Mutations in a helical minibinder for a SIR2-like domain-containing protein

A histidine in one of the helices of the target, a SIR2-like domain-containing protein from Leeuwenhoekiella, lies against successive turns of the starting binder's first helix. The binder has 63 residues and two helices. All structures and binding outcomes described here are computed by a predictive model, and none is measured experimentally.

Target sequence: MPRDPLDQLHSIRFRKPGIGSKSVLNPDQEKDFSRFLINALGPDVFVISTGLGLDVYYTYKQNCSAFITKNLWLFQETQENNRPVMLTEENHGRDVLNYFGTVVNTLVSYPLLLLSCCKKFMKQYHGIPHKSRLHILLYSSFQYHLHGLITDAKVPYVEKIKKLLNESDALDFEKFGDHEKLVNQYRKSQNLN

Starting binder sequence: SILEEYDQEIKELLGKKFMVAIKLFQAGEEEEKKAEEEIKILEKMVQEAFKEQEEEKAREAAQ

The two are predicted to dock like this:
Amino acid sequence: MPRDPLDQLHSIRFRKPGIGSKSVLNPDQEKDFSRFLINALGPDVFVISTGLGLDVYYTYKQNCSAFITKNLWLFQETQENNRPVMLTEENHGRDVLNYFGTVVNTLVSYPLLLLSCCKKFMKQYHGIPHKSRLHILLYSSFQYHLHGLITDAKVPYVEKIKKLLNESDALDFEKFGDHEKLVNQYRKSQNLN
Amino acid sequence: SILEEYDQEIKELLGKKFMVAIKLFQAGEEEEKKAEEEIKILEKMVQEAFKEQEEEKAREAAQ
Repeated sequence: MPRDPLDQLHSIRFRKPGIGSKSVLNPDQEKDFSRFLINALGPDVFVISTGLGLDVYYTYKQNCSAFITKNLWLFQETQENNRPVMLTEENHGRDVLNYFGTVVNTLVSYPLLLLSCCKKFMKQYHGIPHKSRLHILLYSSFQYHLHGLITDAKVPYVEKIKKLLNESDALDFEKFGDHEKLVNQYRKSQNLN
Repeated sequence: SILEEYDQEIKELLGKKFMVAIKLFQAGEEEEKKAEEEIKILEKMVQEAFKEQEEEKAREAAQ
């Protein structure tokens, strides 16, 4: 049978339950975890925290969710007998790309958070010294869905988002602290715990 | 409007680039190089379309 072209594309999202829940990893832990996964799975790994959770996108011949989950624990510095329950959502193949578009659509009503997430994604993507096929795919999907959203719906900051897509302005990468503030505001407004 | 025509052009170019990125994802080494070159061309075309749209907006504001 013909092989699905996206058969090796996977993602898993981790999220902590509870009112005012904390990020799964802080920025330093996220960077360390990303490096670990690249060493274990190869260069086709992309790790990013958003207001919707900690996302791990990867290319591999098989589903690695159990391996990733087990090792995430080591980077959280959690106590074994007090480890919080984490919610997970896994995607495979084209569903990975649809989910990524769904994340963008979810943030349309939170324009400061949307802009902050776009800046974070762009900073991380452009900071990759040797971009893999996975990175190019995620970036192309990101651009396509984001442009579609801002042209089909009237969202604030559309011109700043277009400038990010145009890559004509210097990107401001010093706003990660603001990103966490916006994530916390979003989680409180959703009453999802 | 002319600005909306640029929006549609950019959407089509980004759609083409997305499809080529999917092709690259499954490509062998020789097809990989061809797909990477096509992605670079499409990215340049997207950037040019954004720049032309910005220039048109500035022209309209100056009138």

That histidine, target H147, meets binder D7, I10 and L14. Farther along the first helix, binder F18, A21 and F25 cover a largely nonpolar surface around target L137, while the second helix reaches target L165 and N166. Each trial mutates the binder and is compared with the parent sequence, the best design up to that point.

Trial 1 makes D7→L, I10→Y and F18→E in the first helix. The predicted loss is large, and no reliable pose emerges. In the parent, D7 forms a salt bridge with target K162, I10 touches target H147, and F18 lies among target L97, L137 and Y144. Burying a charge in place of that ring is probably costly, though the three effects cannot be separated.

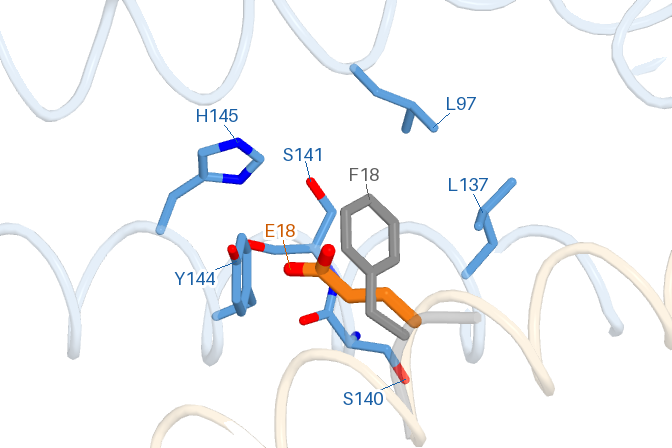
F18→E laid onto the parent pose near target L97, L137 and Y144, with the old side chain gray, the new one orange and target residues blue. In every panel, a dashed line is a polar contact in that particular model; the text follows the consensus of the predictions, so the two can differ.

Trial 2 pairs F18→Y with F50→D, and computed binding goes down sharply. The variant cannot be placed with confidence. Tyrosine adds a hydroxyl that the pocket around F18 may not accommodate, while aspartate removes the second-helix ring resting against target L165 and N166. Either could be responsible.

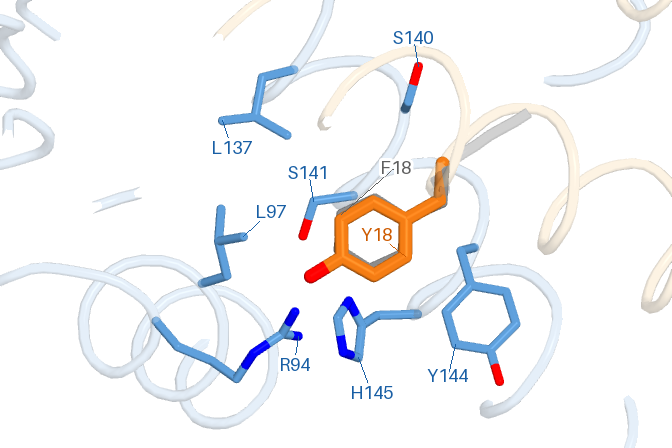
F18→Y laid onto the parent pose, with target L137, S140, S141 and Y144.

In trial 3, K17→R and Q53→K are predicted to weaken binding greatly. K17 hydrogen-bonds to target S140 and Q143, whereas the bulkier arginine keeps only the Q143 bond and leans against target Y139 and S140. K53 puts a positive charge beside target K162, where repulsion is plausible. The pose shifts, and binder Q47 and F50 lose their hold on target L165.

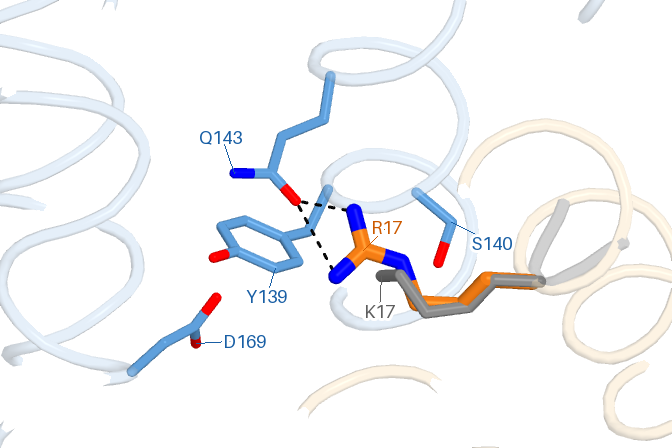
K17→R near target Y139, S140 and Q143, with the old binder laid onto the new pose.

Trial 4, D7→Y with K57→N, gives a large predicted loss. Binder D7 and K57 form salt bridges with target K162 and E159, respectively, and both replacements are neutral. Losing this charge pairing may explain why no dependable complex is modelled.

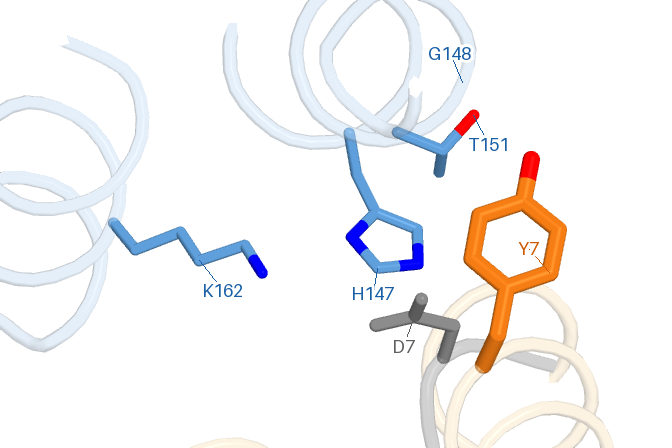
D7→Y beside target H147, T151 and K162.

Trial 5 introduces Q26→E and K44→L, and predicted affinity is higher. E26 touches target P5 just as the glutamine does. K44 has no lasting contact, but leucine at this second-helix position settles against target L171, F173, H179 and V183, a mostly nonpolar patch that probably suits it better. Binder E38 and I41 also engage target Y186. Both mutations enter the parent sequence.

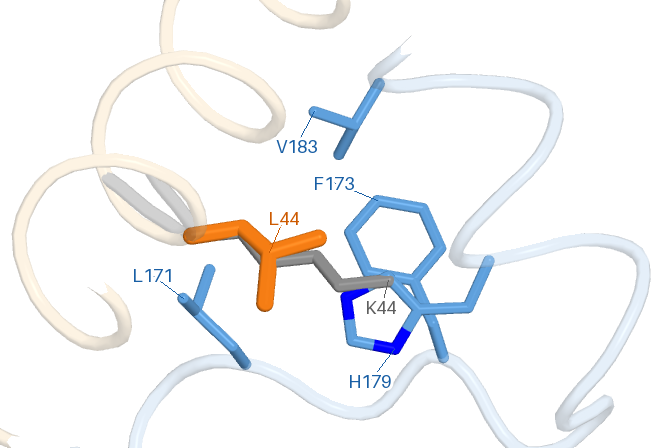
K44→L with target L171, F173, H179 and V183, the old binder laid onto the new pose.

With D7→T and L42→F in trial 6, the modelled interface deteriorates severely, leaving no trustworthy pose. Threonine cannot supply the charge that pairs with target K162. L42 already rests against target Y186, and a phenylalanine may be too large for that space.

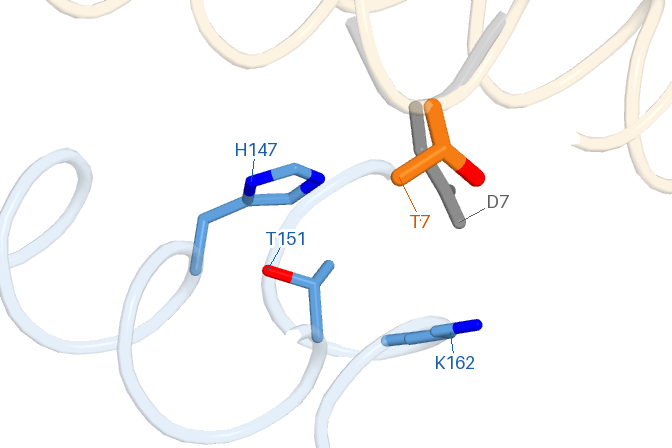
D7→T beside target H147, T151 and K162.

Trial 7 combines D7→T with E43→Y, and predicted affinity is far lower. Again the pose is unresolved. E43 only grazes target Y125 and Y139, so its replacement removes little contact but adds bulk. Every substitution of D7 so far accompanies a large predicted loss, which suggests that the aspartate matters, although it is never changed alone.

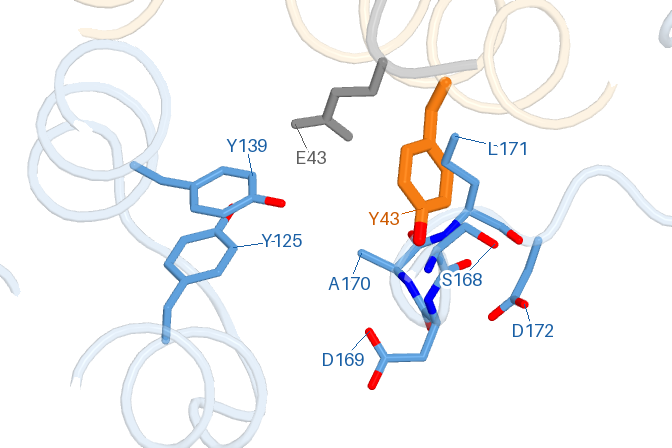
E43→Y laid onto the parent pose, near target Y125, Y139 and D169.

Trial 8 tests I22→L and L44→G, and computed binding goes down. Position 22 trades contact with target L97 for target L6 and L137. Glycine, which has no side chain and tends to destabilize helices, leaves only faint contact with target F173 and H179. The emptied patch is the likelier cause, and the hydrogen bond from binder E38 to target Y186 disappears too.

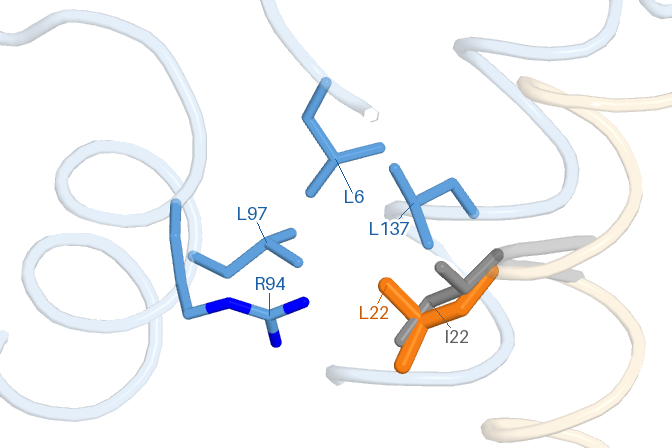
I22→L among target L6, R94, L97 and L137.

The mutations of trial 9, K16→Y and K51→L, bring a predicted loss. In the parent, K16 hydrogen-bonds to target Y186 and Q190, while tyrosine instead lies against target L192. Position 51 stays clear of the target with either side chain. Giving up both polar contacts may outweigh the new packing, and binder K17 also loses its bond to target S140.

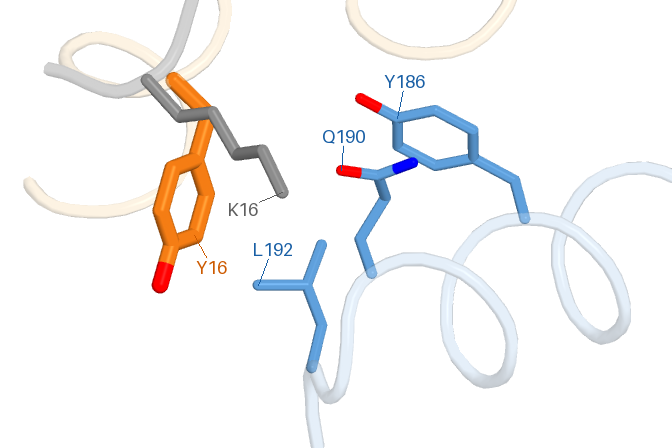
K16→Y with target Y186, Q190 and L192.

In trial 10, I2→K and I22→E are predicted to strengthen binding. Neither residue at position 2 makes steady contact. E22 preserves the isoleucine's contact with target L97 and adds a salt bridge to target R94. A polar tip plausibly fits better beside that arginine, although an indirect benefit from K2 cannot be excluded. Both mutations are carried forward.

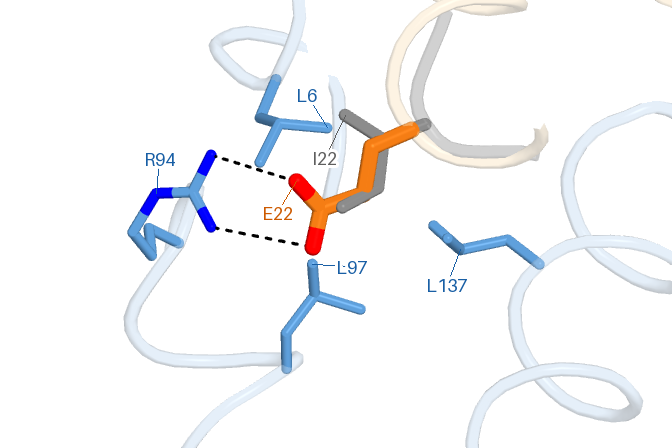
I22→E beside target R94 and L97.

Trial 11 makes L24→M and Q47→P, for a large predicted loss. Methionine retains the leucine's contacts with target R133 and I136, while position 47 moves from target F173 to D169. Proline lacks the backbone NH needed for helical hydrogen bonding, so it probably distorts the second helix. A new salt bridge between binder E9 and target R187 does not compensate.

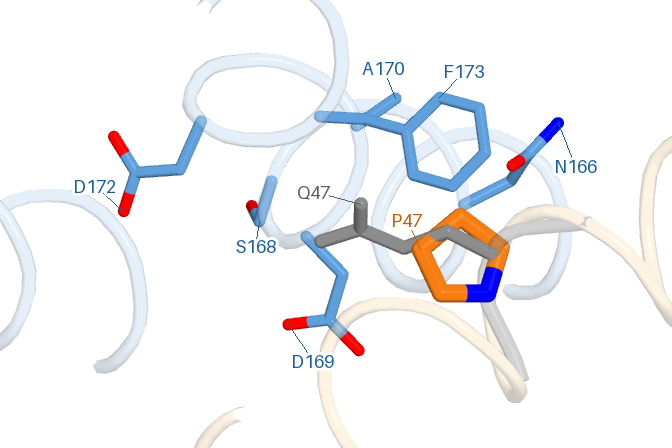
Q47→P near target N166, D169 and F173.

Trial 12 brings together K11→R, K16→Q and A35→L, and the modelled interface improves greatly. K11 only skims target Y144 and H147, but arginine, with its longer reach and multiple hydrogen-bond donors, bonds to target T151 and forms a salt bridge with target D152. Q16 keeps the bond to target Q190, though not to Y186, and position 35 remains off the interface. Binder Q47 gains a hydrogen bond to the backbone of target E167. R11 is the most plausible contributor, but it is not isolated, and all three mutations join the parent sequence.

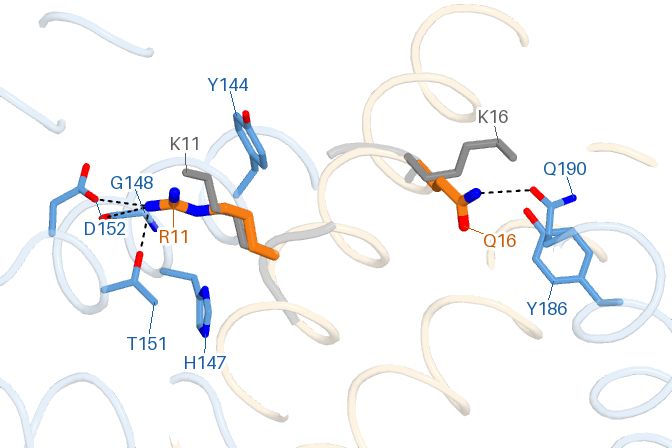
K11→R and K16→Q with target T151, D152, Y186 and Q190.

After A21→Y and F25→V in trial 13, predicted affinity is much lower. No convincing binding mode remains. A21 fits closely against target I136 and L137, where tyrosine probably lacks room. F25 spans target L6, L9, R133, L134 and L137, a surface that valine is probably too small to cover.

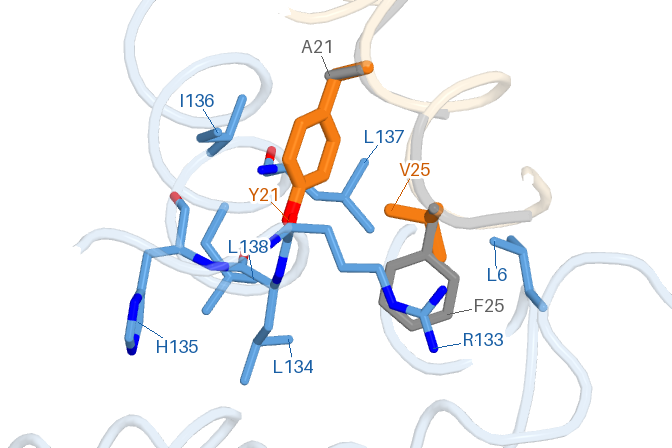
F25→V and A21→Y laid onto the parent pose, with target L6, L134, I136 and L137.

Trial 14 substitutes K17→T and I41→F, and computed binding goes down steeply. The short threonine loses the hydrogen bonds to target S140 and Q143 and merely brushes target L112. I41 nestles against target L182, V183 and Y186, but phenylalanine finds no stable partner. The pose shifts, so some of these losses may follow from the displacement itself.

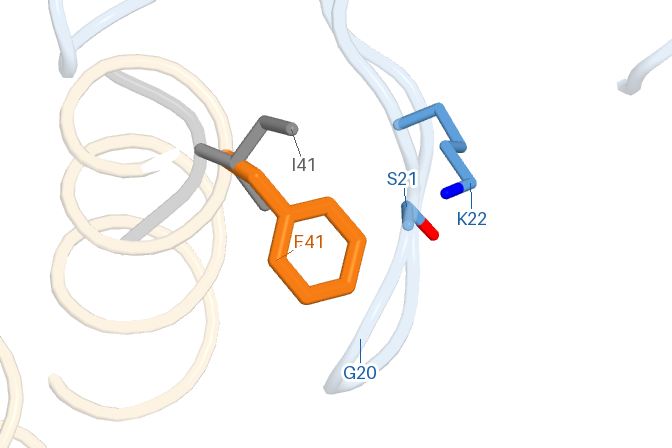
I41→F with target G20, S21 and K22, the old binder laid onto the new pose.

Trial 15, E22→Q with E26→I, leaves predicted affinity essentially unchanged. Q22 gives up the salt bridge to target R94 but touches target L97 and L137, and I26 still meets target P5. The charge at position 22 therefore seems dispensable when the side chain stays polar, unless I26 offsets its loss. The parent sequence is retained.

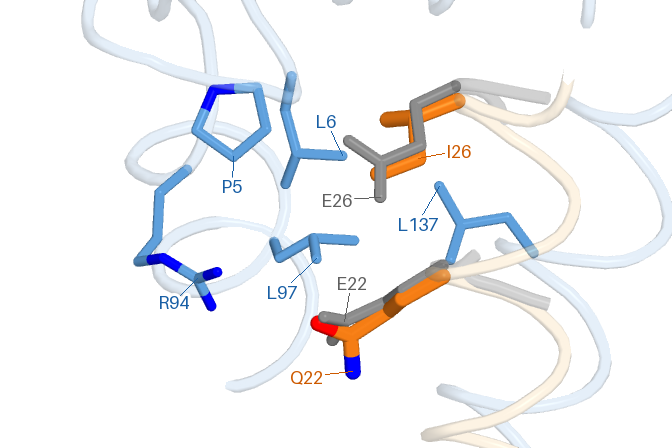
E22→Q and E26→I with target P5, R94, L97 and L137.

In trial 16, E38→L and E54→V are predicted to weaken binding. E38 lies against target Y186 and hydrogen-bonds to it, while leucine does neither. E54 has only marginal contact with target N166, and valine has none that persists. The loss at Y186 is the more likely explanation, although binder Q47 also loses its bond to the backbone of target L165.

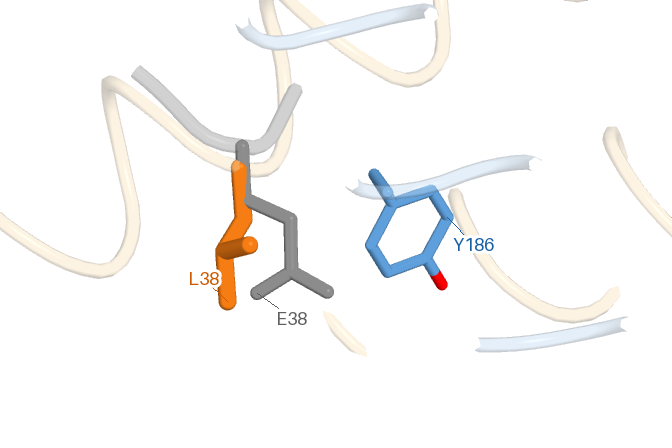
E38→L beside target Y186.

Trial 17 applies R11→Y and A21→E, and the predicted loss is large. The model gives no credible placement. Tyrosine cannot replace the arginine's salt bridge with target D152, and glutamate would press a larger, charged group against target I136 and L137. Both changes oppose the local chemistry.

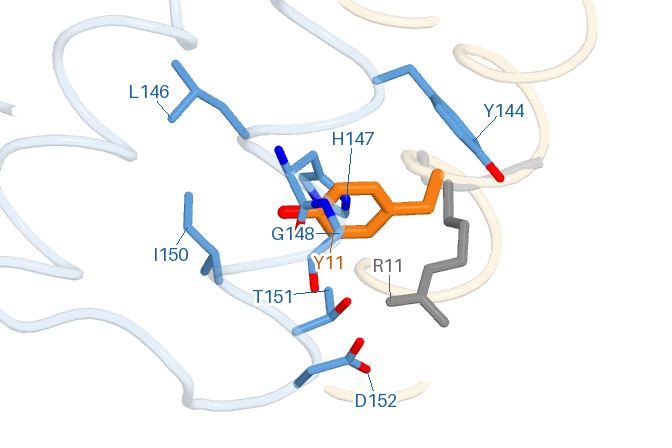
R11→Y laid onto the parent pose, with target H147, T151 and D152.

With L14→Q, K17→H and M45→I in trial 18, the modelled interface deteriorates drastically and the pose is left uncertain. Glutamine makes polar a position that lies against target Q143, Y144 and H147. Histidine may not reach target S140 and Q143 as lysine does, and branched isoleucine may fit less well than flexible methionine along target V183, Y186 and R187. Their separate effects are unknown.

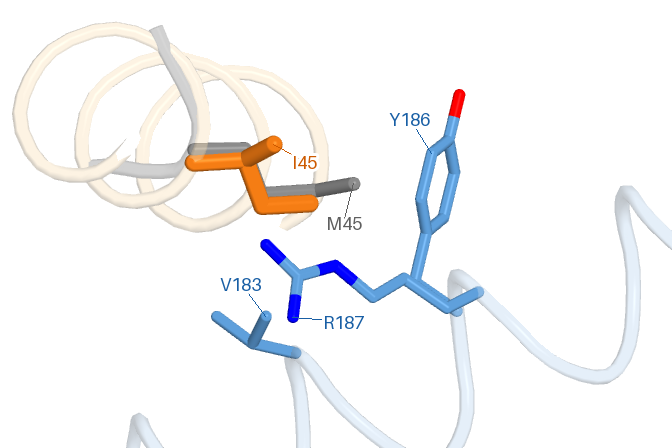
M45→I laid onto the parent pose, with target V183, Y186 and R187.

The best design overall is that of trial 12, which carries I2→K, K11→R, K16→Q, I22→E, Q26→E, A35→L and K44→L. Its interface is modelled with confidence, and its predicted affinity is far higher than that of the starting binder.

Final binder sequence: SKLEEYDQEIRELLGQKFMVAEKLFEAGEEEEKKLEEEIKILELMVQEAFKEQEEEKAREAAQ

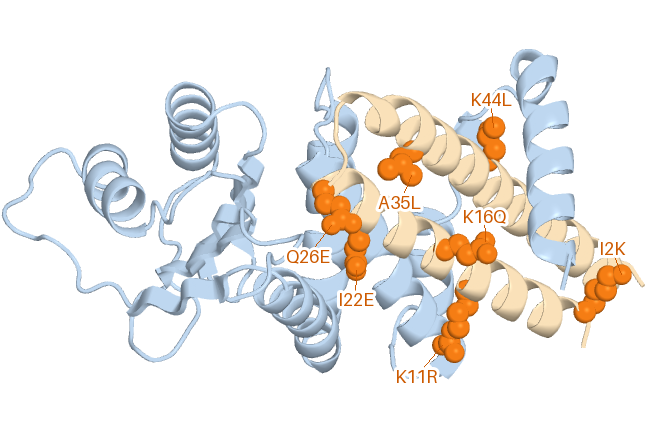
The final complex, with the target pale blue, the binder pale orange and side chains that differ from the start as orange spheres.

For this target, the predictions favor a first helix with a nonpolar core: leucine at binder position 14, phenylalanines at 18 and 25, and a small alanine at 21, together covering the surface around target L137 and Y144. They favor matched polar groups around it, with binder D7 facing target K162, R11 facing T151 and D152, K17 facing S140 and Q143, and Q16 facing Q190. Binder position 22 accepts glutamate or glutamine. On the second helix, the preferred designs place binder I41, L42 and M45 along target Y186, with binder E38 hydrogen-bonded to it, and binder L44 against target F176 and H179. They also keep binder Q47 and F50 near target L165, and binder K57 paired with target E159.

The predictions disfavor polar groups in the nonpolar core, extra bulk at closely fitted positions, neutral replacements for D7, a positive charge beside target K162, and glycine or proline within the second helix. Since every trial changes several residues, each single-position preference remains an inference.